# A nanobody against a Janthinobacterium HPt domain protein

The target is an HPt domain-containing protein from Janthinobacterium sp. AD80: MFGEDRLVQGEILALFVAETRDRLAGIAHALRYARMASARVLEQEIFDTSTALGLVQLRQLSGAAVHASFNNDIEAQRRLHADLLMALEVLSSAVTQLQQPQLYEDRRRDTESQR

The starting binder is a 126-residue nanobody (VHH): QVQLQESGGGLVQAGGSLTLSCAVSGLTLDDYTMGWFRQAPGKEREFVAAILGDSDYTYYTDSVKGRFTISRDNAKNTVFLQMNSLKPEDTAVYYCAAADLYLLIPLSTADYYSYWGQGTQVTVSS

A model of the two together, with the target as the first chain:
């Protein structure tokens, strides 16, 4: 999907993580005030972007959340929101590892073998 | 070619149980939302239950909640409706239906389901 450039892939995923974190905060606010249509818009955005990026778990969870919003299923919404937060944290950790300066520094130092 | 074929209907006394099956060919359950609808004589078709093909999310109409369980076996490409504590009001023709999983639409609206089975009769006697 993303050519051979791991740095570009990492930047795209980091942007997704930041945007999705903001959307999940907005969803939490909407659920607090029982504004299901507002939550559904944000859940749909997570579904669309996770589908485009091939992030299967986030796609599956956000799709279920959209359905729960249509059904006014507040208990499922709360569970799915927590599951989405968990899944995003897993992805966030993976993205941070791709961008870890220490791993990059170690690889760079090996390549630069001082002579 | 998509085909949905229901089975397991029949005559049962009130309080009894039945399991309906929907054998599916021509599509993979992973990509679809599966639903059960029913139609009693003289009434419009009504939603009973739905299950997403790629997650554990299920949804039930209020009148069957706690008594009916929808499930799926993707290896057999089959959807089930376990019906317990049956009441005469559950008497209807039961239809299996499929909708594209990527269309995020209300699960209870029959118009959004693209494929339908022929139905199986469930009759609950008092």
């Amino acid at each position: 999907m993303f050519g051979e450039d791991r740095l570009v892939q990492g930047e795209i995923l980091a942007l997704f993580v930041a945007e999705t974190r903001d959307r999940l905060a907005g969803i939490a606010h909407a659920l607090r005030y029982a504004r299901m249509a507002s939550a559904r818009v944000l859940e749909q955005e997570i579904f669309d972007t996770s589908t485009a990026l091939g992030l299967v778990q986030l796609r599956q969870l956000s799709g279920a959340a959209v359905h729960a919003s249509f059904n006014n299923d507040i208990e499922a919404q709360r569970r799915l929101h927590a599951d989405l937060l968990m899944a995003l944290e897993v992805l966030s950790s993976a993205v941070t590892q791709l961008q870890q300066p220490q791993l990059y520094e170690d690889r760079r130092r090996d390549t630069e073998s001082q002579r | 070619q998509v085909q949905l074929q229901e089975s397991g209907g029949g005559l049962v006394q009130a309080g009894g149980s039945l399991t309906l099956s929907c054998a599916v060919s021509g599509l993979t359950l992973d990509d679809y939302t599966m639903g059960w609808f029913r139609q009693a004589p003289g009434k419009e078709r009504e939603f009973v239950a739905a299950i997403l093909g790629d997650s554990d999310y299920t949804y039930y109409t209020d009148s069957v909640k706690g008594r009916f369980t929808i499930s799926r076996d993707n290896a057999k490409n089959t959807v089930f409706l376990q019906m317990n504590s049956l009441k005469p009001e559950d008497t209807a023709v039961y239809y299996c239906a499929a909708a594209d999983l990527y269309l995020l639409i209300p699960l209870s609206t029959a118009d959004y389901y693209s494929y339908w089975g022929q139905g199986t009769q469930v009759t609950v006697s008092s």

The site is mostly helical. It takes in target residues Q44, F47 and T51, a stretch from R59 to N71, the loop residue D73, and A76 and L80. The binder meets it with CDR2 and CDR3. Numbering runs sequentially along each chain and follows no antibody scheme.

All structures here are computed, and the effect of each swap is inferred from the predicted interface, not measured.

## CDR2 and CDR3 around target H67

The first mutant combines L to F at position 52 with L to M at position 101. In CDR2, L52 rests on target A64 and H67, while L101 in CDR3 only grazes target R59. Together the swaps are predicted to enhance affinity, and this mutant becomes the current lead. F52 keeps the leucine's contacts and adds target G63, and M101 brushes target F47 and R59. A ring may cover the flat glycine and alanine surface more fully, but neither swap can be credited alone.

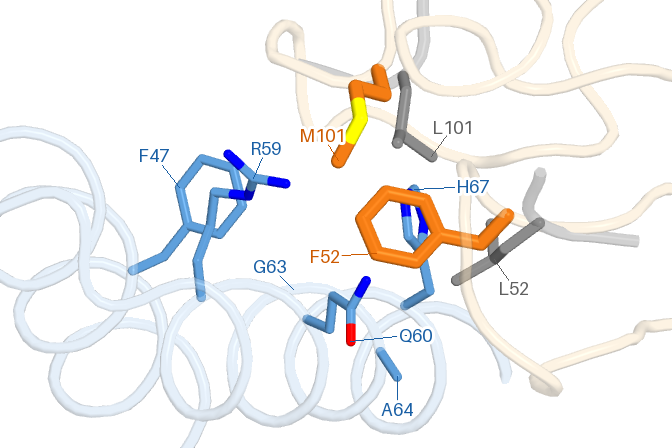
L to F at 52 and L to M at 101 near target F47, R59, G63, A64 and H67, with old side chains gray, new ones orange and target residues blue. Throughout, dashed lines are the polar contacts of just the one model drawn; some don't hold up in repeat predictions, and the text doesn't count them.

Next comes I to G at position 105 in CDR3, where the isoleucine makes only glancing contact with target H67 and F70. We'd expect stronger binding than the current lead's, so the swap is carried forward. G105 forms a backbone hydrogen bond to H67, which the starting design had but the double mutant lacked. Shedding a branched side chain probably lets the backbone settle against the histidine.

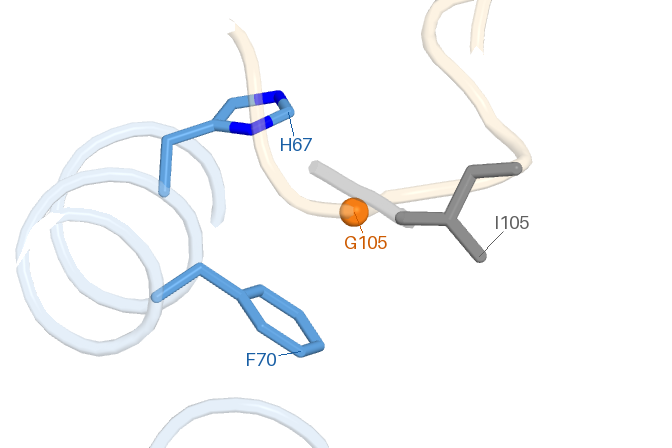
I to G at position 105, with target H67 and F70.

L to V at position 104 changes a CDR3 residue that nestles among target F47, G63, V66 and H67. This form is predicted to grip the target less tightly. Valine retains F47, V66 and H67 but misses G63, and binder Y102 loses its packing on F47. The shorter side chain seems to fit this largely hydrophobic pocket less well, unsettling a neighbor too.

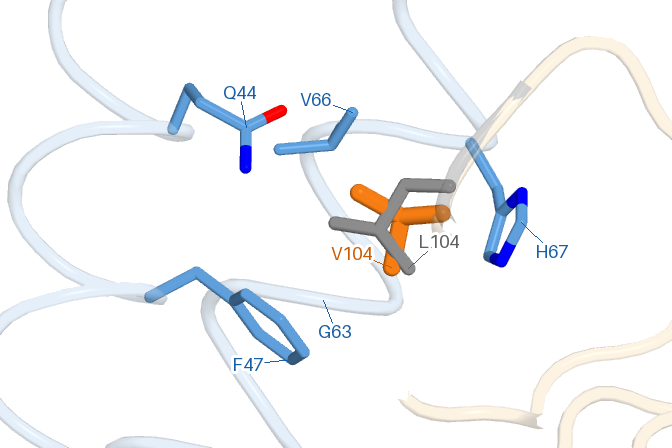
L to V at position 104, with target Q44, F47, G63, V66 and H67.

## The N71 and Q60 sides of the site

Y to S at position 57 replaces a CDR2 tyrosine that lies across target A64, H67, A68, A76 and L80 and hydrogen bonds to N71 and D73. Built into the current lead, it greatly loosens predicted binding. S57 makes no lasting contact with the target. Serine has a hydroxyl too, but presumably needs the ring to cover the alanines and reach the polar partners.

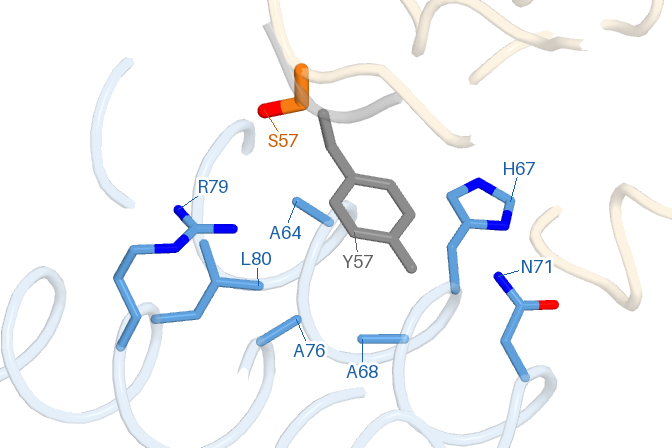
Y to S at position 57, with target A64, H67, A68, N71, A76, R79 and L80.

S to T at position 108 alters a CDR3 residue that just skims target N71. The mutant's modelled grip is looser than before. Threonine skims N71 in the same way, so the contacts do not explain the loss.

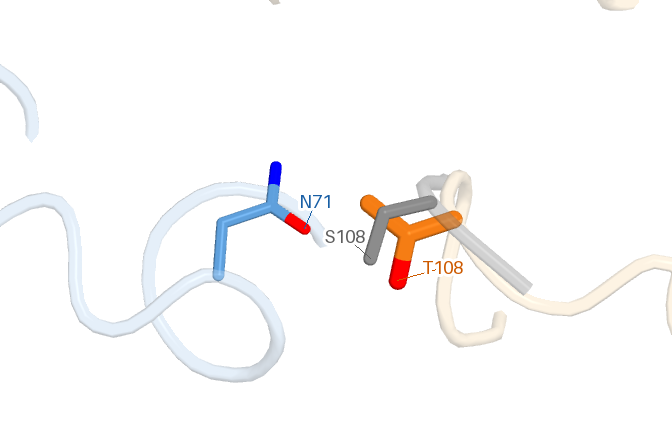
S to T at position 108, with target N71.

With D to Y at position 54, the residue replaced is a CDR2 aspartate that forms a salt bridge with target R59, lies against target Q60 and makes a backbone hydrogen bond to it. This yields a binder predicted to hold less firmly than the current lead. Y54 still leans on Q60, but the salt bridge and hydrogen bond are gone. A neutral ring is probably a poor substitute for a carboxylate beside the arginine.

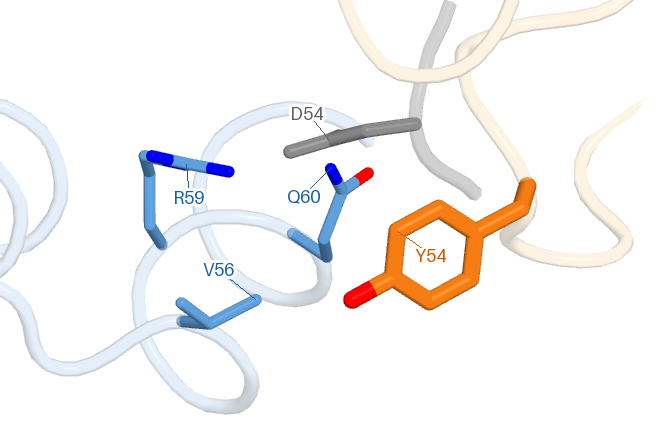
D to Y at position 54, with target V56, R59 and Q60.

## The F47 pocket and the nearby helix face

L to A at position 104 returns to the leucine seated among target F47, G63, V66 and H67. The swap is predicted to reduce affinity sharply. The mutant has no reliable docked arrangement, so there are no new contacts to read. A lone methyl group would plausibly leave most of the pocket empty.

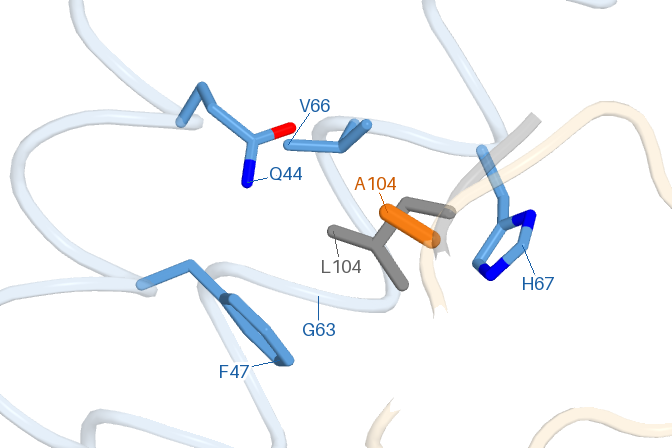
L to A at position 104, with target Q44, F47, G63, V66 and H67.

S to R at position 55 affects a CDR2 serine that lightly touches target Q60. We'd expect far weaker binding than the current lead's. The modelled complex is too uncertain to interpret. A long, positive side chain might crowd the loop or be repelled by target R59, though no contacts confirm either idea.

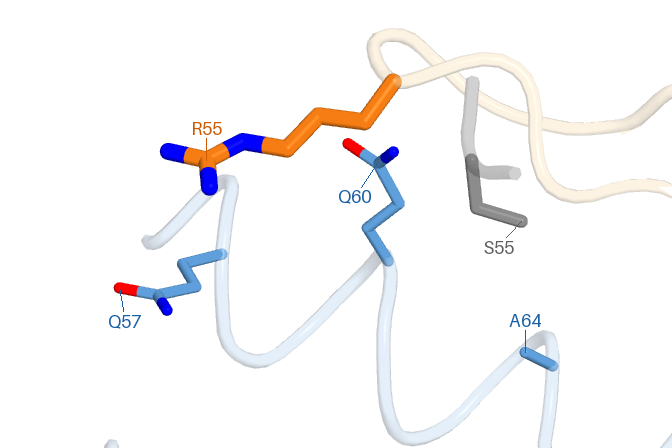
S to R at position 55, with target Q57, Q60 and A64.

L to E at position 104 again exchanges the leucine that contacts target F47, G63, V66 and H67. This form is predicted to grip much less tightly, and its placement on the target is uncertain. Glutamate differs in shape, and burying its charge against phenylalanine and valine would likely cost water contacts that the pocket cannot replace.

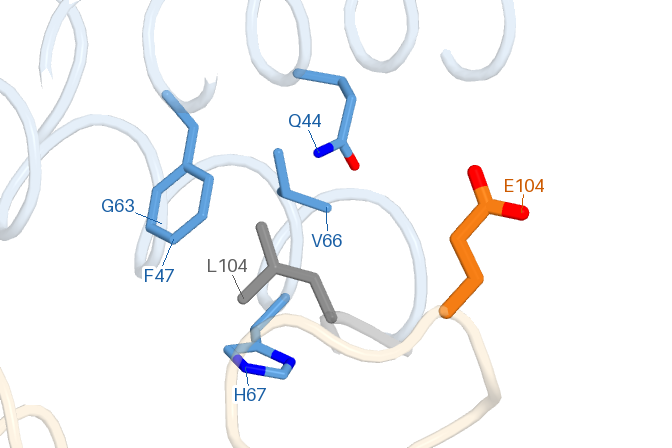
L to E at position 104, laid onto the earlier design's pose, with target Q44, F47, G63, V66 and H67.

F to Y at position 52 adds a hydroxyl to the ring covering target G63, A64 and H67. The swap roughly preserves predicted binding, and the current lead keeps its phenylalanine. Y52 covers the same residues and gains no hydrogen bond, which suggests that the ring does the work and the hydroxyl is merely tolerated.

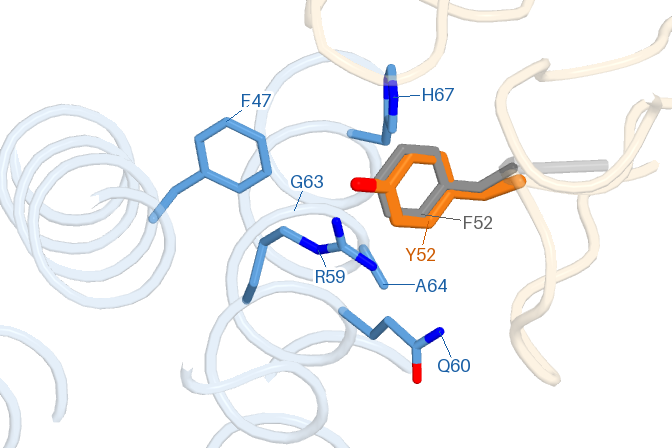
F to Y at position 52, with target F47, R59, Q60, G63, A64 and H67.

Y to R at position 57 revisits the tyrosine that spans target A64, H67, A68, A76 and L80 and bonds to N71 and D73. The predicted grip is looser than before. R57 only brushes target L61, A64 and L80, both hydrogen bonds vanish, and binder F52 slips off target G63. The loss is milder than with serine, but length apparently cannot stand in for a flat ring tipped with a hydroxyl.

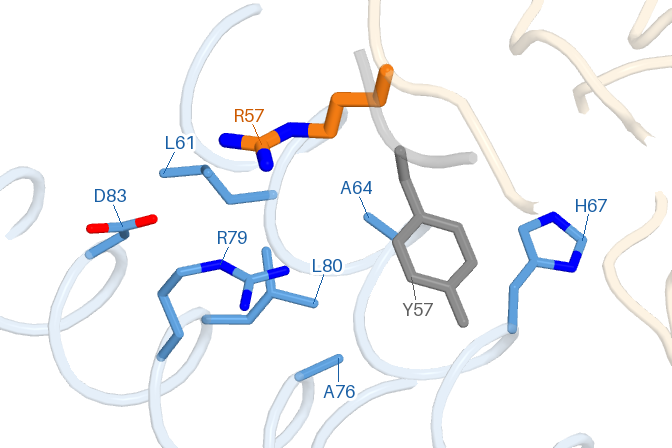
Y to R at position 57, with target L61, A64, H67, A76, R79, L80 and D83.

## CDR3 from target F47 to N71

L to S at position 104 puts a small polar residue where leucine meets target F47, G63, V66 and H67. The resulting binder is expected to hold far less firmly than the current lead. As with alanine and glutamate, no dependable binding arrangement emerges. Serine probably offers neither the shape nor the nonpolar surface that the pocket takes.

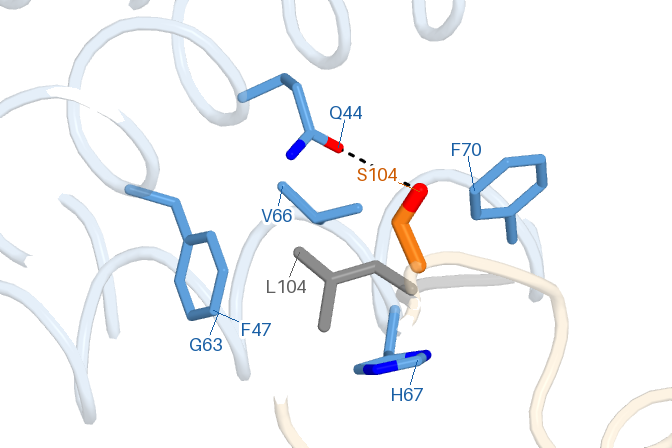
L to S at position 104, with target Q44, F47, G63, V66, H67 and F70.

L to F at position 107 enlarges a CDR3 residue that rests on target H67. The change is predicted to reduce affinity. F107 stays on H67 and also reaches target N71, so the contacts offer no clear cause. Touching more of the target does not by itself improve the prediction.

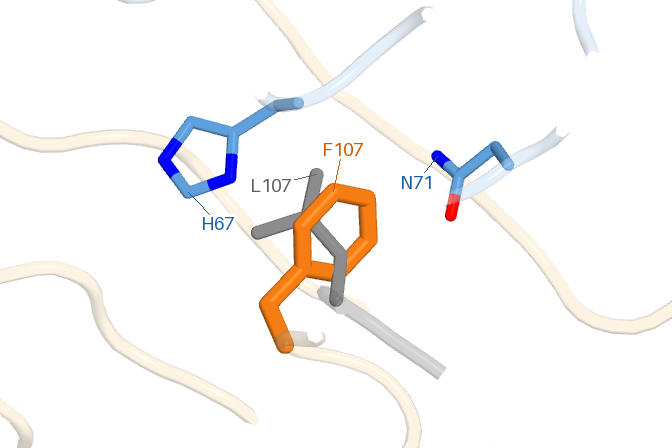
L to F at position 107, with target H67 and N71.

Y to E at position 102 replaces a CDR3 ring lying against target F47 and T51. For this mutant, we'd expect weaker binding than the current lead's. E102 merely grazes target F47 and R59, without forming a salt bridge. Elsewhere, binder D56 gains a backbone hydrogen bond to target R79, binder Y57 packs against target D73, and binder Y112 hydrogen bonds to target H67. These gains apparently do not repay the lost aromatic packing.

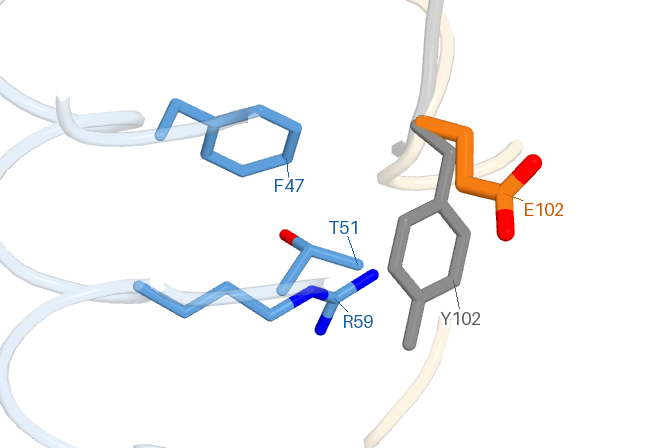
Y to E at position 102, with target F47, T51 and R59.

L to Y at position 107 tries another ring in place of the leucine on target H67. This form is predicted to grip about as tightly, and the current lead is unchanged. Y107 contacts H67 and N71, while binder Y57 loses its packing on target H67 and A68 and its hydrogen bond to N71. Gain and loss may cancel, though the contacts leave open why tyrosine fares better than phenylalanine.

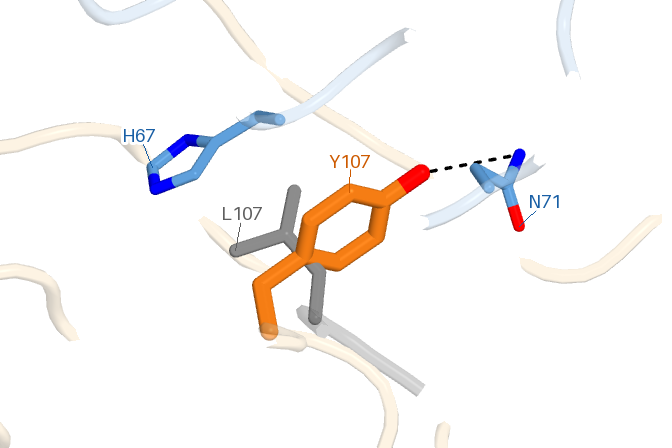
L to Y at position 107, with target H67 and N71.

## Contacts at target N71 and V66

Y to Q at position 59 changes a CDR2 tyrosine that leans on target N71 and hydrogen bonds to its backbone. The swap tightens predicted binding, and this mutant takes over as the current lead. Binder Q59 still rests on N71, but its hydrogen bond now goes to the side chain. Glutamine and asparagine amides can each donate and accept hydrogen bonds, which may make a better match at this polar edge.

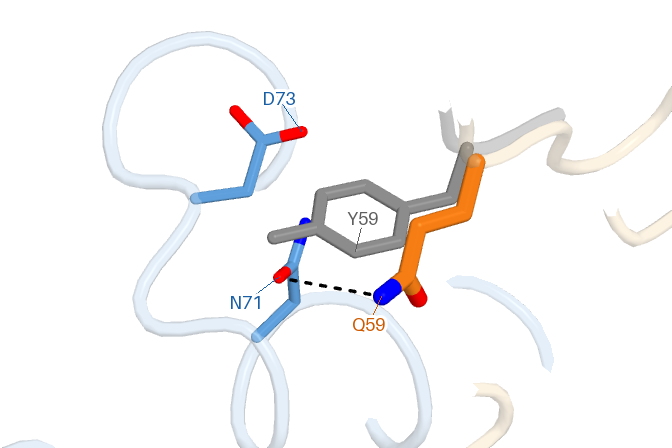
Y to Q at position 59, with target N71 and D73.

L to M at position 104 offers a similarly sized hydrophobic residue in place of the leucine among target F47, G63, V66 and H67. The modelled grip is much looser than the current lead's. M104 keeps F47, V66 and H67 but misses G63. Valine makes those same contacts at a smaller cost, so they do not explain the size of the drop. Taken together, the swaps here suggest that the pocket selects leucine's particular branched shape.

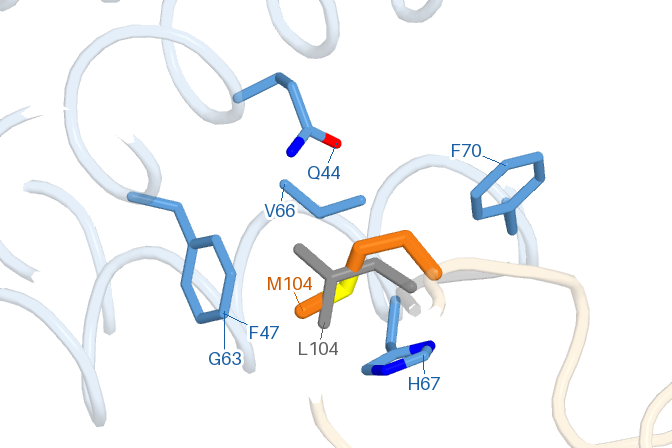
L to M at position 104, with target Q44, F47, G63, V66, H67 and F70.

## The resulting design

The best design overall carries L to F at position 52, Y to Q at 59, L to M at 101 and I to G at 105. Its interface is modelled with confidence, and it is predicted to bind far better than the starting nanobody.

Its sequence is: QVQLQESGGGLVQAGGSLTLSCAVSGLTLDDYTMGWFRQAPGKEREFVAAIFGDSDYTQYTDSVKGRFTISRDNAKNTVFLQMNSLKPEDTAVYYCAAADMYLLGPLSTADYYSYWGQGTQVTVSS

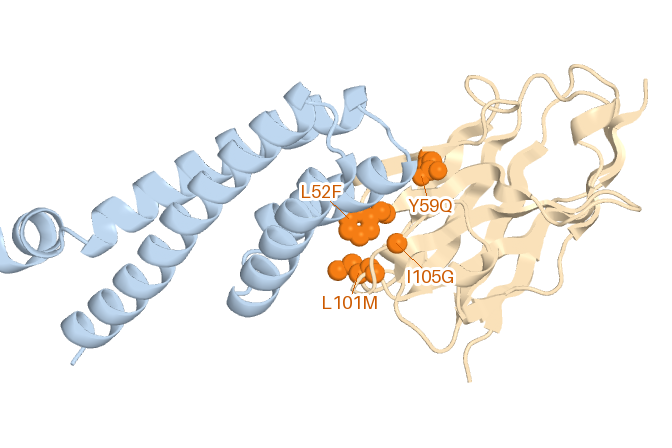
The whole final complex, with the target pale blue, the binder pale orange and side chains that differ from the start as orange spheres.

## What the target wants

The predictions favor two anchors on the binder. One is leucine at 104, in the pocket formed by target F47, G63, V66 and H67. The other is tyrosine at 57, with its ring over target A64, H67, A68 and A76 and hydrogen bonds to N71 and D73.

Around these, they favor phenylalanine or tyrosine at 52 over target G63 and A64, and tyrosine at 102 against target F47 and T51. Glycine at 105 suits a backbone bond to target H67, glutamine at 59 pairs with target N71, and aspartate is preferred to tyrosine at 54, near target R59. Binder P106 rests on target F70 and L107 on target H67, although the proline was never varied and the value of M101 alone is unknown.

The predictions argue most strongly against small, polar, charged or unbranched replacements at 104, serine at 57 and arginine at 55. They also disfavor valine at 104, arginine at 57, glutamate at 102, phenylalanine at 107 and threonine at 108. Close shape fit and well-matched polar partners appear to serve this site better than added bulk.